# Side-chain variation in a minibinder against a YCII-related domain protein

The binder covered a surface of the Saccharomycetales YCII-related domain-containing protein made up of a largely nonpolar helical face, a neighbouring strand and loop, and a lysine-rich C-terminal tail. All structures and binding effects described here were computed, and confirming them would take experiments.

Target sequence: MVEWCVIVYDKPGSDRSAFRPQHLAAIPALVEQGKLVCAGAIYNEPKSEGEAPTFAGSHLQIIADTKEEALAIVMNDIFAKEGIWDTDNIIIYRFGCAVREPKSKK

Starting minibinder, 77 residues: SPPLKKEEEERILALGLFEILSVLLVMQSEDPEELTLEDAKEYLRDQGMSKAQIEKYAPEIAAVFERVKREYIAKHQ

Modelled complex:
Amino acid sequence: MVEWCVIVYDKPGSDRSAFRPQHLAAIPALVEQGKLVCAGAIYNEPKSEGEAPTFAGSHLQIIADTKEEALAIVMNDIFAKEGIWDTDNIIIYRFGCAVREPKSKK
Amino acid sequence: SPPLKKEEEERILALGLFEILSVLLVMQSEDPEELTLEDAKEYLRDQGMSKAQIEKYAPEIAAVFERVKREYIAKHQ
């Protein structure tokens, strides 16, 4: 099995907020199937302390035998289907994870 | 929409988001029994929710978090 690092930015002017619950709701199945080992948002810098940052894109670590299979998972996401992600400019490469620690031991 | 109906729709959407984020937090935990409400609020902030949103829905967030944690632990015991 190969791990793929994926970076995909949101299209300029897009607003993921309406689709974010559906995007997140698809994550548990991918994790349980062993296809996703890390996922999160790429943030812009916050405008002031205490404000939530705005979204610049997504970062995913996908487990798939081929690049094409990894890209299929990306393209099946609601953010790809609804035109939130700039899918013409996906950054994807093989990743050799040397260390992986939980965000919290709890 | 009448202001009351719009506010209710916003609340439902926000609580749906809180629920799925709680699921993601709990499922990645090595020991869900030790997760606290403060851990959940910190995670919500990390996931892009504002301090104002978290304070506005604090009682509902607490209820959702405890239910999600309880259900997850029961399913995986």
């Amino acid at each position: 099995m190969v791990e793929w690092c994926v970076i995909v930015y949101d299209k300029p002017g897009s607003d993921r907020s309406a689709f974010r619950p559906q995007h997140l709701a698809a994550i548990p199945a991918l994790v349980e199937q062993g296809k996703l080992v890390c996922a999160g948002a790429i943030y812009n810098e916050p405008k002031s302390e205490g404000e939530a940052p705005t979204f610049a894109g997504s970062h995913l670590q996908i487990i798939a035998d081929t690049k094409e299979e990894a890209l299929a998972i990306v393209m099946n996401d609601i953010f790809a289907k609804e035109g939130i992600w700039d899918t013409d400019n996906i950054i994807i490469y093989r990743f050799g994870c040397a260390v992986r620690e939980p965000k919290s031991k709890k | 929409s009448p202001p009351l109906k719009k506010e209710e729709e916003e609340r439902i959407l926000a609580l749906g988001l809180f629920e799925i984020l709680s699921v993601l937090l709990v499922m990645q935990s090595e020991d869900p029994e030790e997760l606290t409400l403060e851990d959940a609020k910190e995670y919500l902030r990390d996931q892009g929710m504002s301090k104002a949103q978290i304070e506005k829905y604090a009682p509902e967030i607490a209820a959702v978090f405890e239910r999600v944690k309880r259900e997850y632990i029961a399913k995986h015991q």

In the starting model, I20, L21, L24 and M27 of the binder's first helix lay along target residues L24 to V31. Binder E30, in a loop, and D39, in the second helix, reached the target's tail, while binder R45, D46 and Q47 formed hydrogen bonds with target G50, Y43 and R20, respectively. Each variant was made from, and compared with, the best design so far, called the template.

## Trial 1: T36→Q

The binder loop mutation T36→Q was predicted to be harmless but offered no advantage, so the template stayed unchanged. Neither threonine nor glutamine made lasting contact with the target, which probably explained the tolerance. Elsewhere, binder L17 gained contact with target R20.

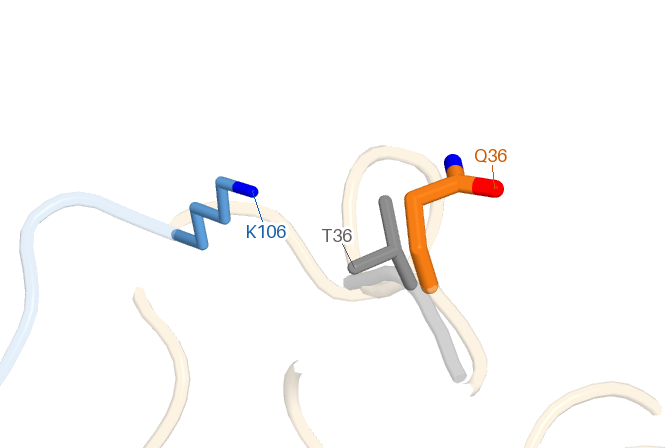
Binder T36→Q is shown with target K106, with the old side chain in gray, the new one in orange and the target in blue. Dashes in these pictures mark polar contacts in a single prediction; the discussion ignores those that don't recur across predictions.

## Trial 2: D46→K and G48→K

Together, D46→K in the second helix and G48→K in the following loop were predicted to impair binding and were not kept. Binder K48 reached target Y43 and F55 and hydrogen-bonded to the backbone of P53. Position 46, however, lost its backbone hydrogen bond to target Y43 and placed a positive charge near target K103. Repulsion may have outweighed the added contacts, although neither mutation was tested alone.

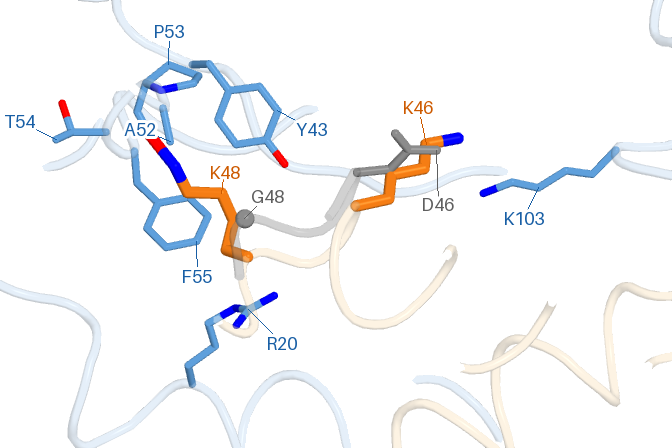
Binder D46→K and G48→K are shown with target residues including Y43, P53, F55 and K103.

## Trial 3: L24→A

L24→A, in the first helix, was expected to hurt binding severely and was discarded. The binder's leucine had rested against target L24, I27 and P28, whereas the alanine variant could not be placed reliably on the target. A methyl group was probably too small to cover this hydrophobic patch.

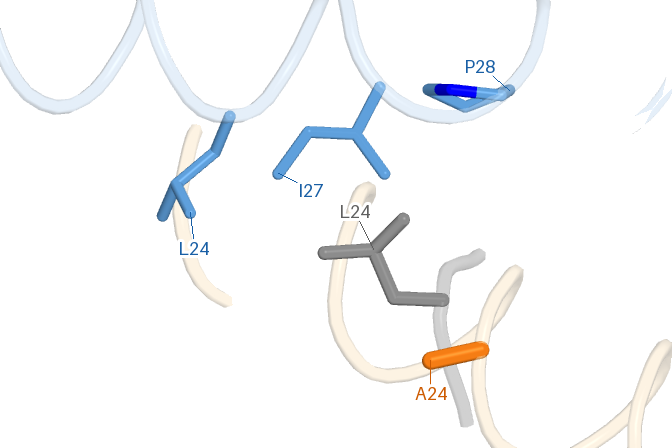
Binder L24→A is shown with target L24, I27 and P28.

## Trial 4: L17→Y and D39→W

Combining L17→Y in the first helix with D39→W in the second was predicted to be very harmful, and the template was retained. Tyrosine lay against target R20, P21 and L24, which leucine had only grazed, and tryptophan kept the aspartate's contact with target K106. These contacts did not explain the decline, though removing a negative charge beside the basic tail may have contributed.

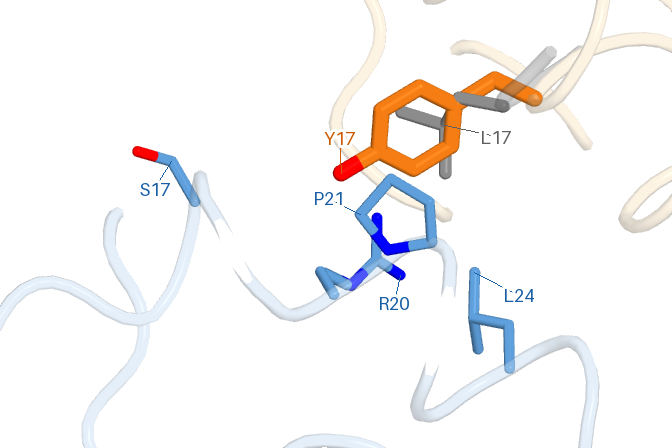
Binder L17→Y is shown with target S17, R20, P21 and L24.

## Trial 5: Q47→W

At the end of the second helix, Q47→W was predicted to impair binding and was dropped. Tryptophan preserved the backbone hydrogen bond to target R20 and added contact with target A41, but neighbouring binder D46 lost its bond to target Y43. The bulky ring may have disturbed the local fit.

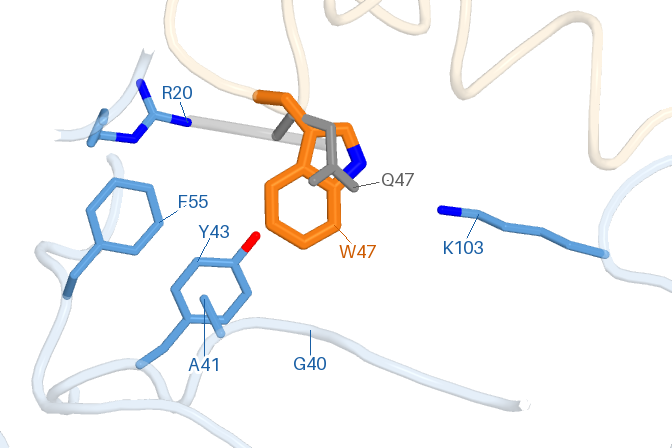
Binder Q47→W is shown with target residues including R20, A41 and Y43.

## Trial 6: M27→I

M27→I was predicted to be neutral, leaving the template as it was. Both side chains reached from the first helix to target P28 and V31, suggesting that this spot accepted either a flexible or a branched hydrophobic residue.

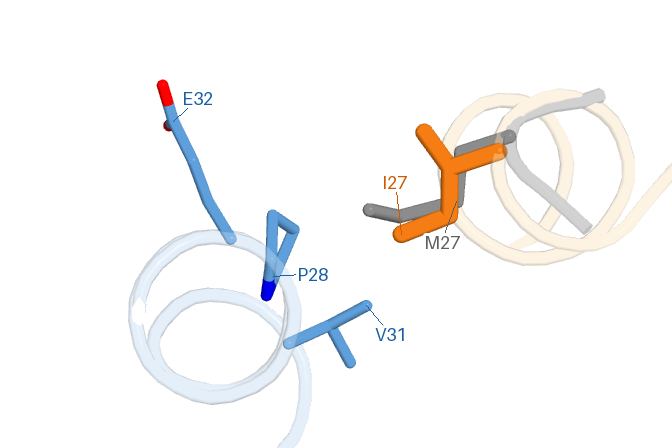
Binder M27→I is shown with target P28, V31 and E32.

## Trial 7: L24→F

The mutation L24→F was expected to hurt binding and was not adopted. Phenylalanine met the same target residues as leucine, L24, I27 and P28, while binder I20 and L35 gained contacts with target P21 and K106, respectively. No lost contact accounted for the result. Alongside the larger penalty for alanine, it suggested that the patch needed hydrophobic bulk but suited leucine's shape better than a flat ring.

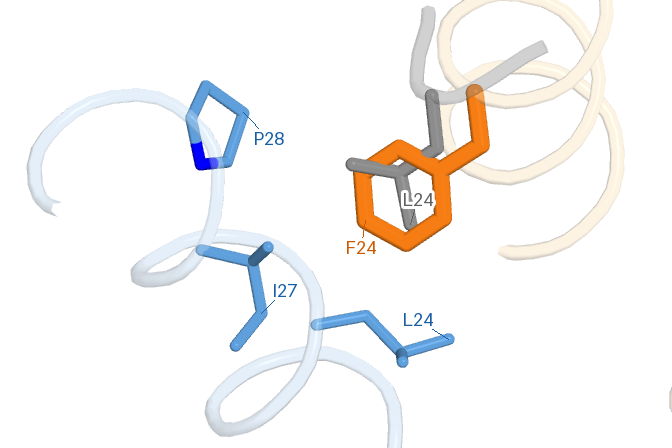
Binder L24→F is shown with target L24, I27 and P28.

## Trial 8: E30→Y

In the loop after the first helix, E30→Y was predicted to impair binding greatly and was rejected. Glutamate had lain against target P102, and the tyrosine variant yielded no dependable model of the complex. Losing an acid near the target's lysines, adding a large ring, or both could have been responsible.

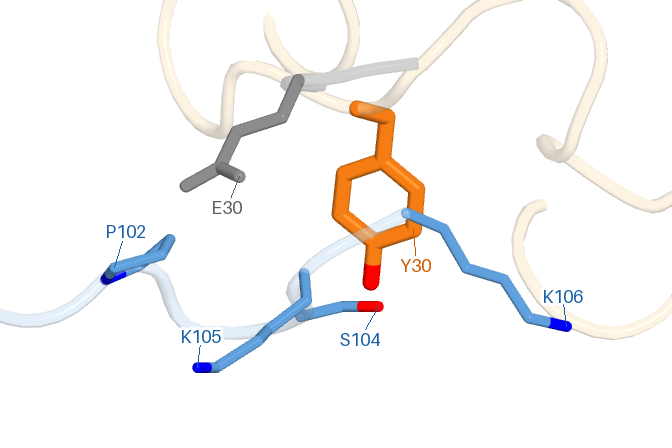
Binder E30→Y, laid onto the template's pose, is shown with target P102, S104, K105 and K106.

## Trial 9: V23→L

V23→L, in the first helix, was expected neither to help nor to hurt, and valine was retained. The longer leucine made fuller contact with target P28, and binder L35 reached target K106, but these additions brought no clear predicted benefit.

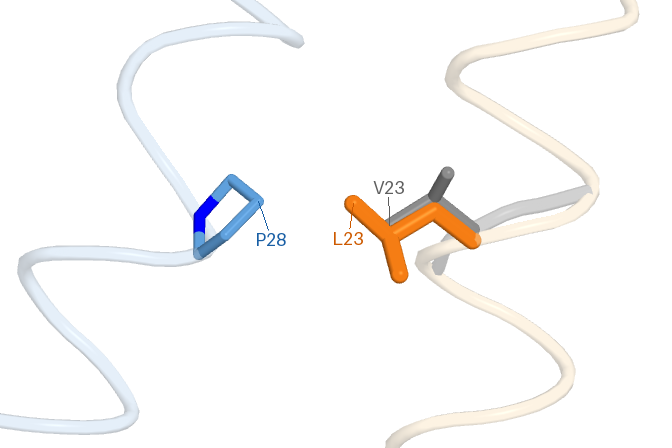
Binder V23→L is shown with target P28.

## Trial 10: S29→F

The loop mutation S29→F was predicted to improve binding, and this variant became the template. Serine had made no persistent contact, whereas phenylalanine lay along target K103, S104 and K105. Adjacent binder Q28 also engaged target K103, with hydrogen bonds that included one between their backbones, while binder D39 lost contact with target K106. Lysine has a long hydrocarbon stem, and an aromatic ring against such stems may have steadied the tail for hydrogen bonding.

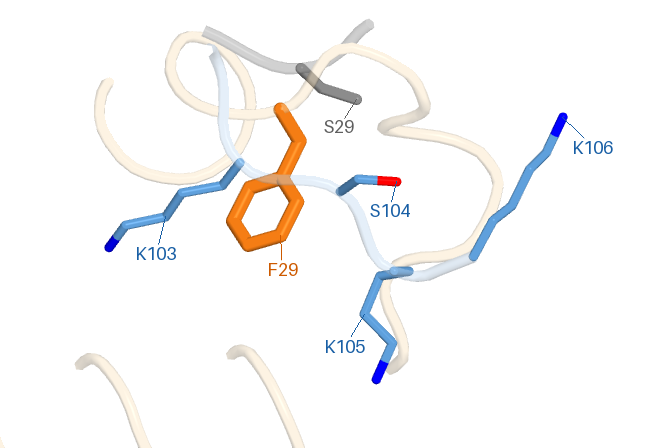
Binder S29→F is shown with target K103, S104, K105 and K106.

## Trial 11: E30→D

Shortening the loop's acidic side chain by E30→D was predicted to be harmless, with no gain to carry forward. Aspartate kept the contact with target P102, the backbone pairing with K103 and the hydrogen bond to S104, though it sat less closely against that serine. The contrast with tyrosine suggested that charge or modest size mattered more than exact length.

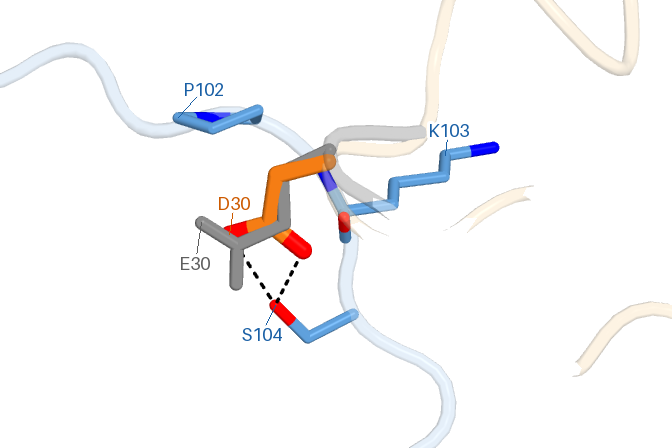
Binder E30→D is shown with target P102, K103 and S104.

## Trial 12: G48→L

G48→L, just after the second helix, was predicted to be helpful and entered the template. Glycine had only skimmed the target's loop, while leucine settled against target Y43, P53, T54 and F55. Covering these aromatic and proline rings with a nonpolar side chain was the likely benefit. Lysine had reached the same patch in trial 2, but carried a charge and came with a second mutation.

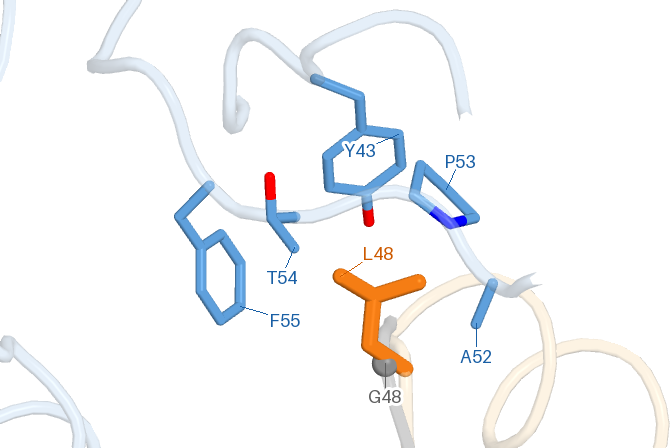
Binder G48→L is shown with target Y43, A52, P53, T54 and F55.

## Trial 13: D39→W

On its own, D39→W was predicted to be very harmful, so aspartate stayed. In this template, binder D39 formed a salt bridge with target K105, while tryptophan scarcely reached the tail. Other contacts shifted too: binder L25 and Y43 engaged target K103, but binder F29 parted from target K105 and binder E30 lost its hydrogen bond to target S104. The acid probably helped position the tail. This mutation might also have explained trial 4, although that template differed.

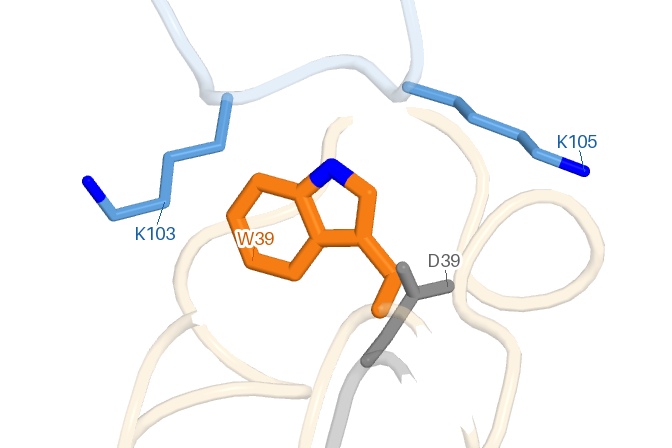
Binder D39→W is shown with target K103 and K105.

## Trial 14: Q28→E

Q28→E, at the end of the first helix, was expected to hurt binding and was set aside. Glutamate formed a salt bridge with target K103 in place of glutamine's hydrogen bonds, including the backbone pairing. Binder E30 and D31 also lost their hold on target S104, although binder E34 gained a backbone hydrogen bond to target K105. Opposite charges apparently could not make up for the disrupted network.

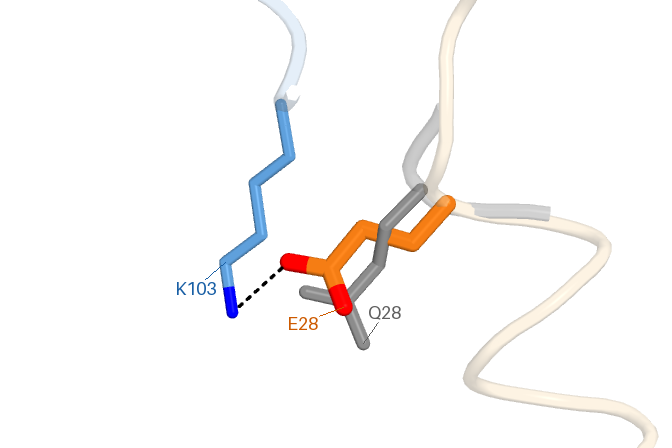
Binder Q28→E is shown with target K103.

## Trial 15: I20→P and V23→M

The first-helix pair I20→P and V23→M was predicted to improve binding, and both were carried forward. Proline kept isoleucine's contacts with target L24 and A25 but not P28, which methionine now covered more fully than valine had. Binder L13, L17 and E34 gained contacts with target A18, R20 and K105, respectively, while binder F29 and E30 lost some tail contacts. Proline usually strains a helix, and here a small distortion may have brought the preceding turns toward the target. Neither mutation was isolated, so the credit could not be divided.

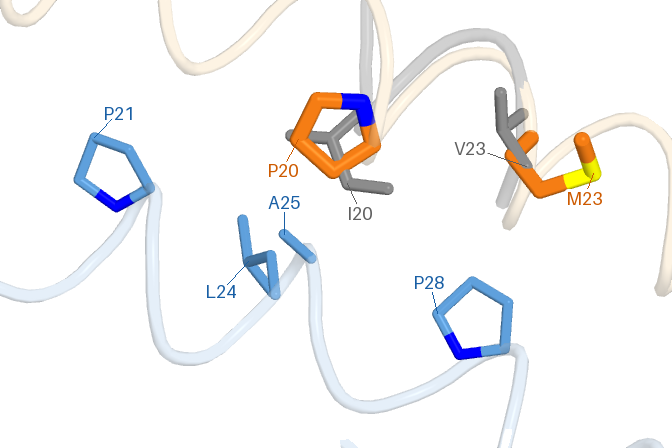
Binder I20→P and V23→M are shown with target P21, L24, A25 and P28.

## Trial 16: D39→A and H76→R

D39→A, combined with H76→R in the third helix, was predicted to be harmful, and neither was kept. Alanine gave up the salt bridge to target K105, and binder Q28, E30 and E34 lost hydrogen bonds to the tail. Histidine had only brushed target E32, and arginine found no regular partner. The missing acid therefore seemed the likelier cause, without being proven so.

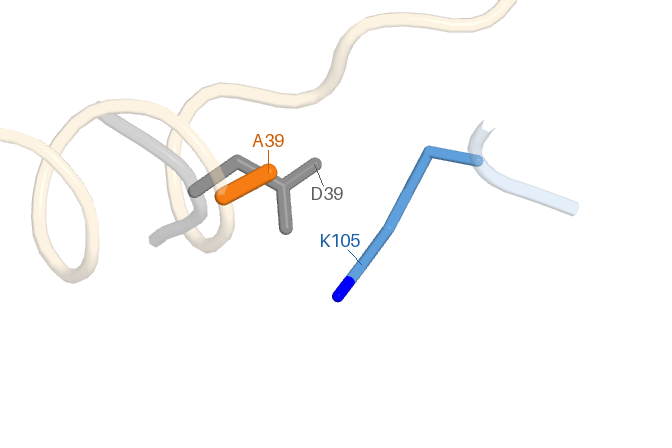
Binder D39→A is shown with target K105.

## Trial 17: Q28→F

Q28→F was predicted to impair binding severely, and the template stood. Glutamine had held target K103 through close contact and hydrogen bonds, whereas the variant's placement was too uncertain to interpret. Phenylalanine may have been too bulky here, and it lacked glutamine's hydrogen-bonding amide.

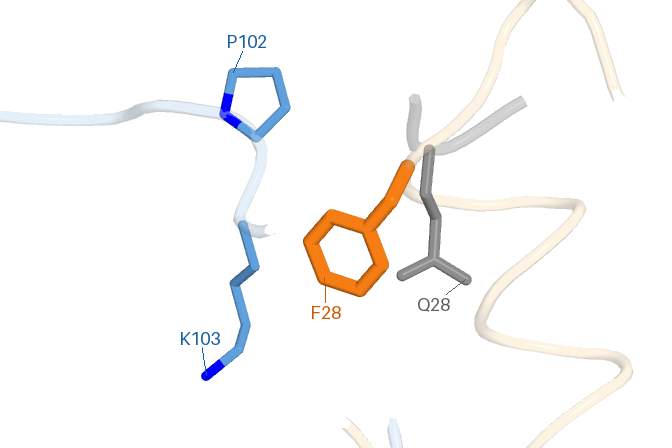
Binder Q28→F is shown with target P102 and K103.

## Trial 18: Q28→V and D39→E

Q28→V with D39→E was expected to hurt binding greatly and was not retained. The original residues had held target K103 and K105, respectively, and no trustworthy arrangement emerged for the variant. Valine removed the amide, while glutamate kept the charge but lengthened its reach. Either change could have upset the fit to the tail.

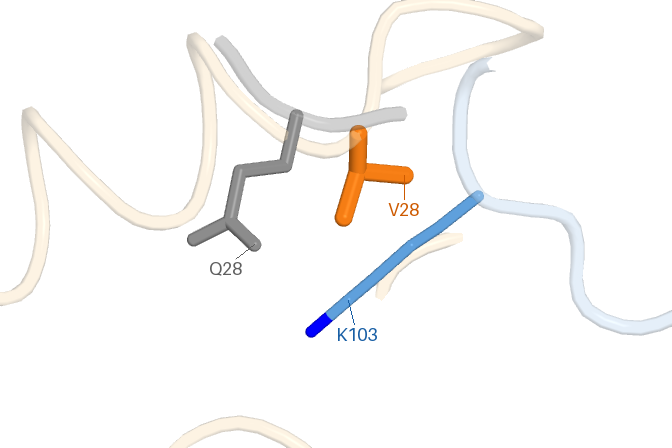
Binder Q28→V, laid onto the template's pose, is shown with target K103.

## The best design

The template from trial 15 was best overall. It carried I20→P, V23→M, S29→F and G48→L, had a confidently modelled interface, and was predicted to bind far better than the start.

Final sequence: SPPLKKEEEERILALGLFEPLSMLLVMQFEDPEELTLEDAKEYLRDQLMSKAQIEKYAPEIAAVFERVKREYIAKHQ

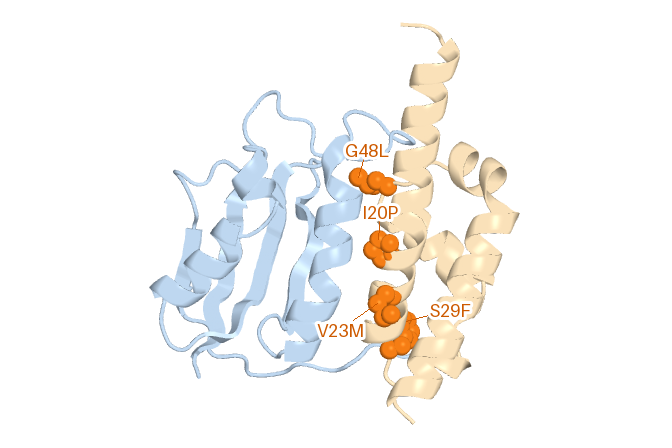
The final complex is shown with the target in pale blue, the binder in pale orange and side chains that differ from the start as orange spheres.

## What the predictions favored

Against the target's helical face, the predictions favored nonpolar side chains on the binder's first helix. Binder position 24 was best served by leucine, with phenylalanine worse and alanine much worse, while position 27 accepted methionine or isoleucine. Binder P20 and M23 were favored as a pair. On the separate patch around target Y43 and F55, leucine at binder position 48 was preferred to glycine.

Along the target's basic tail, the favored binder residues were a hydrogen-bonding glutamine at 28, an aromatic phenylalanine at 29, either acid at 30, and aspartate at 39 to pair with target K105.

The predictions argued against replacing binder Q28, even with an acid, removing the charge at 39, or placing large aromatics at 30 or 47. Lysines at 46 and 48 were disfavored together. Extra contacts alone did not ensure better predicted binding, and the single mutations that helped placed hydrophobic side chains where small residues had left nearby target surface uncovered.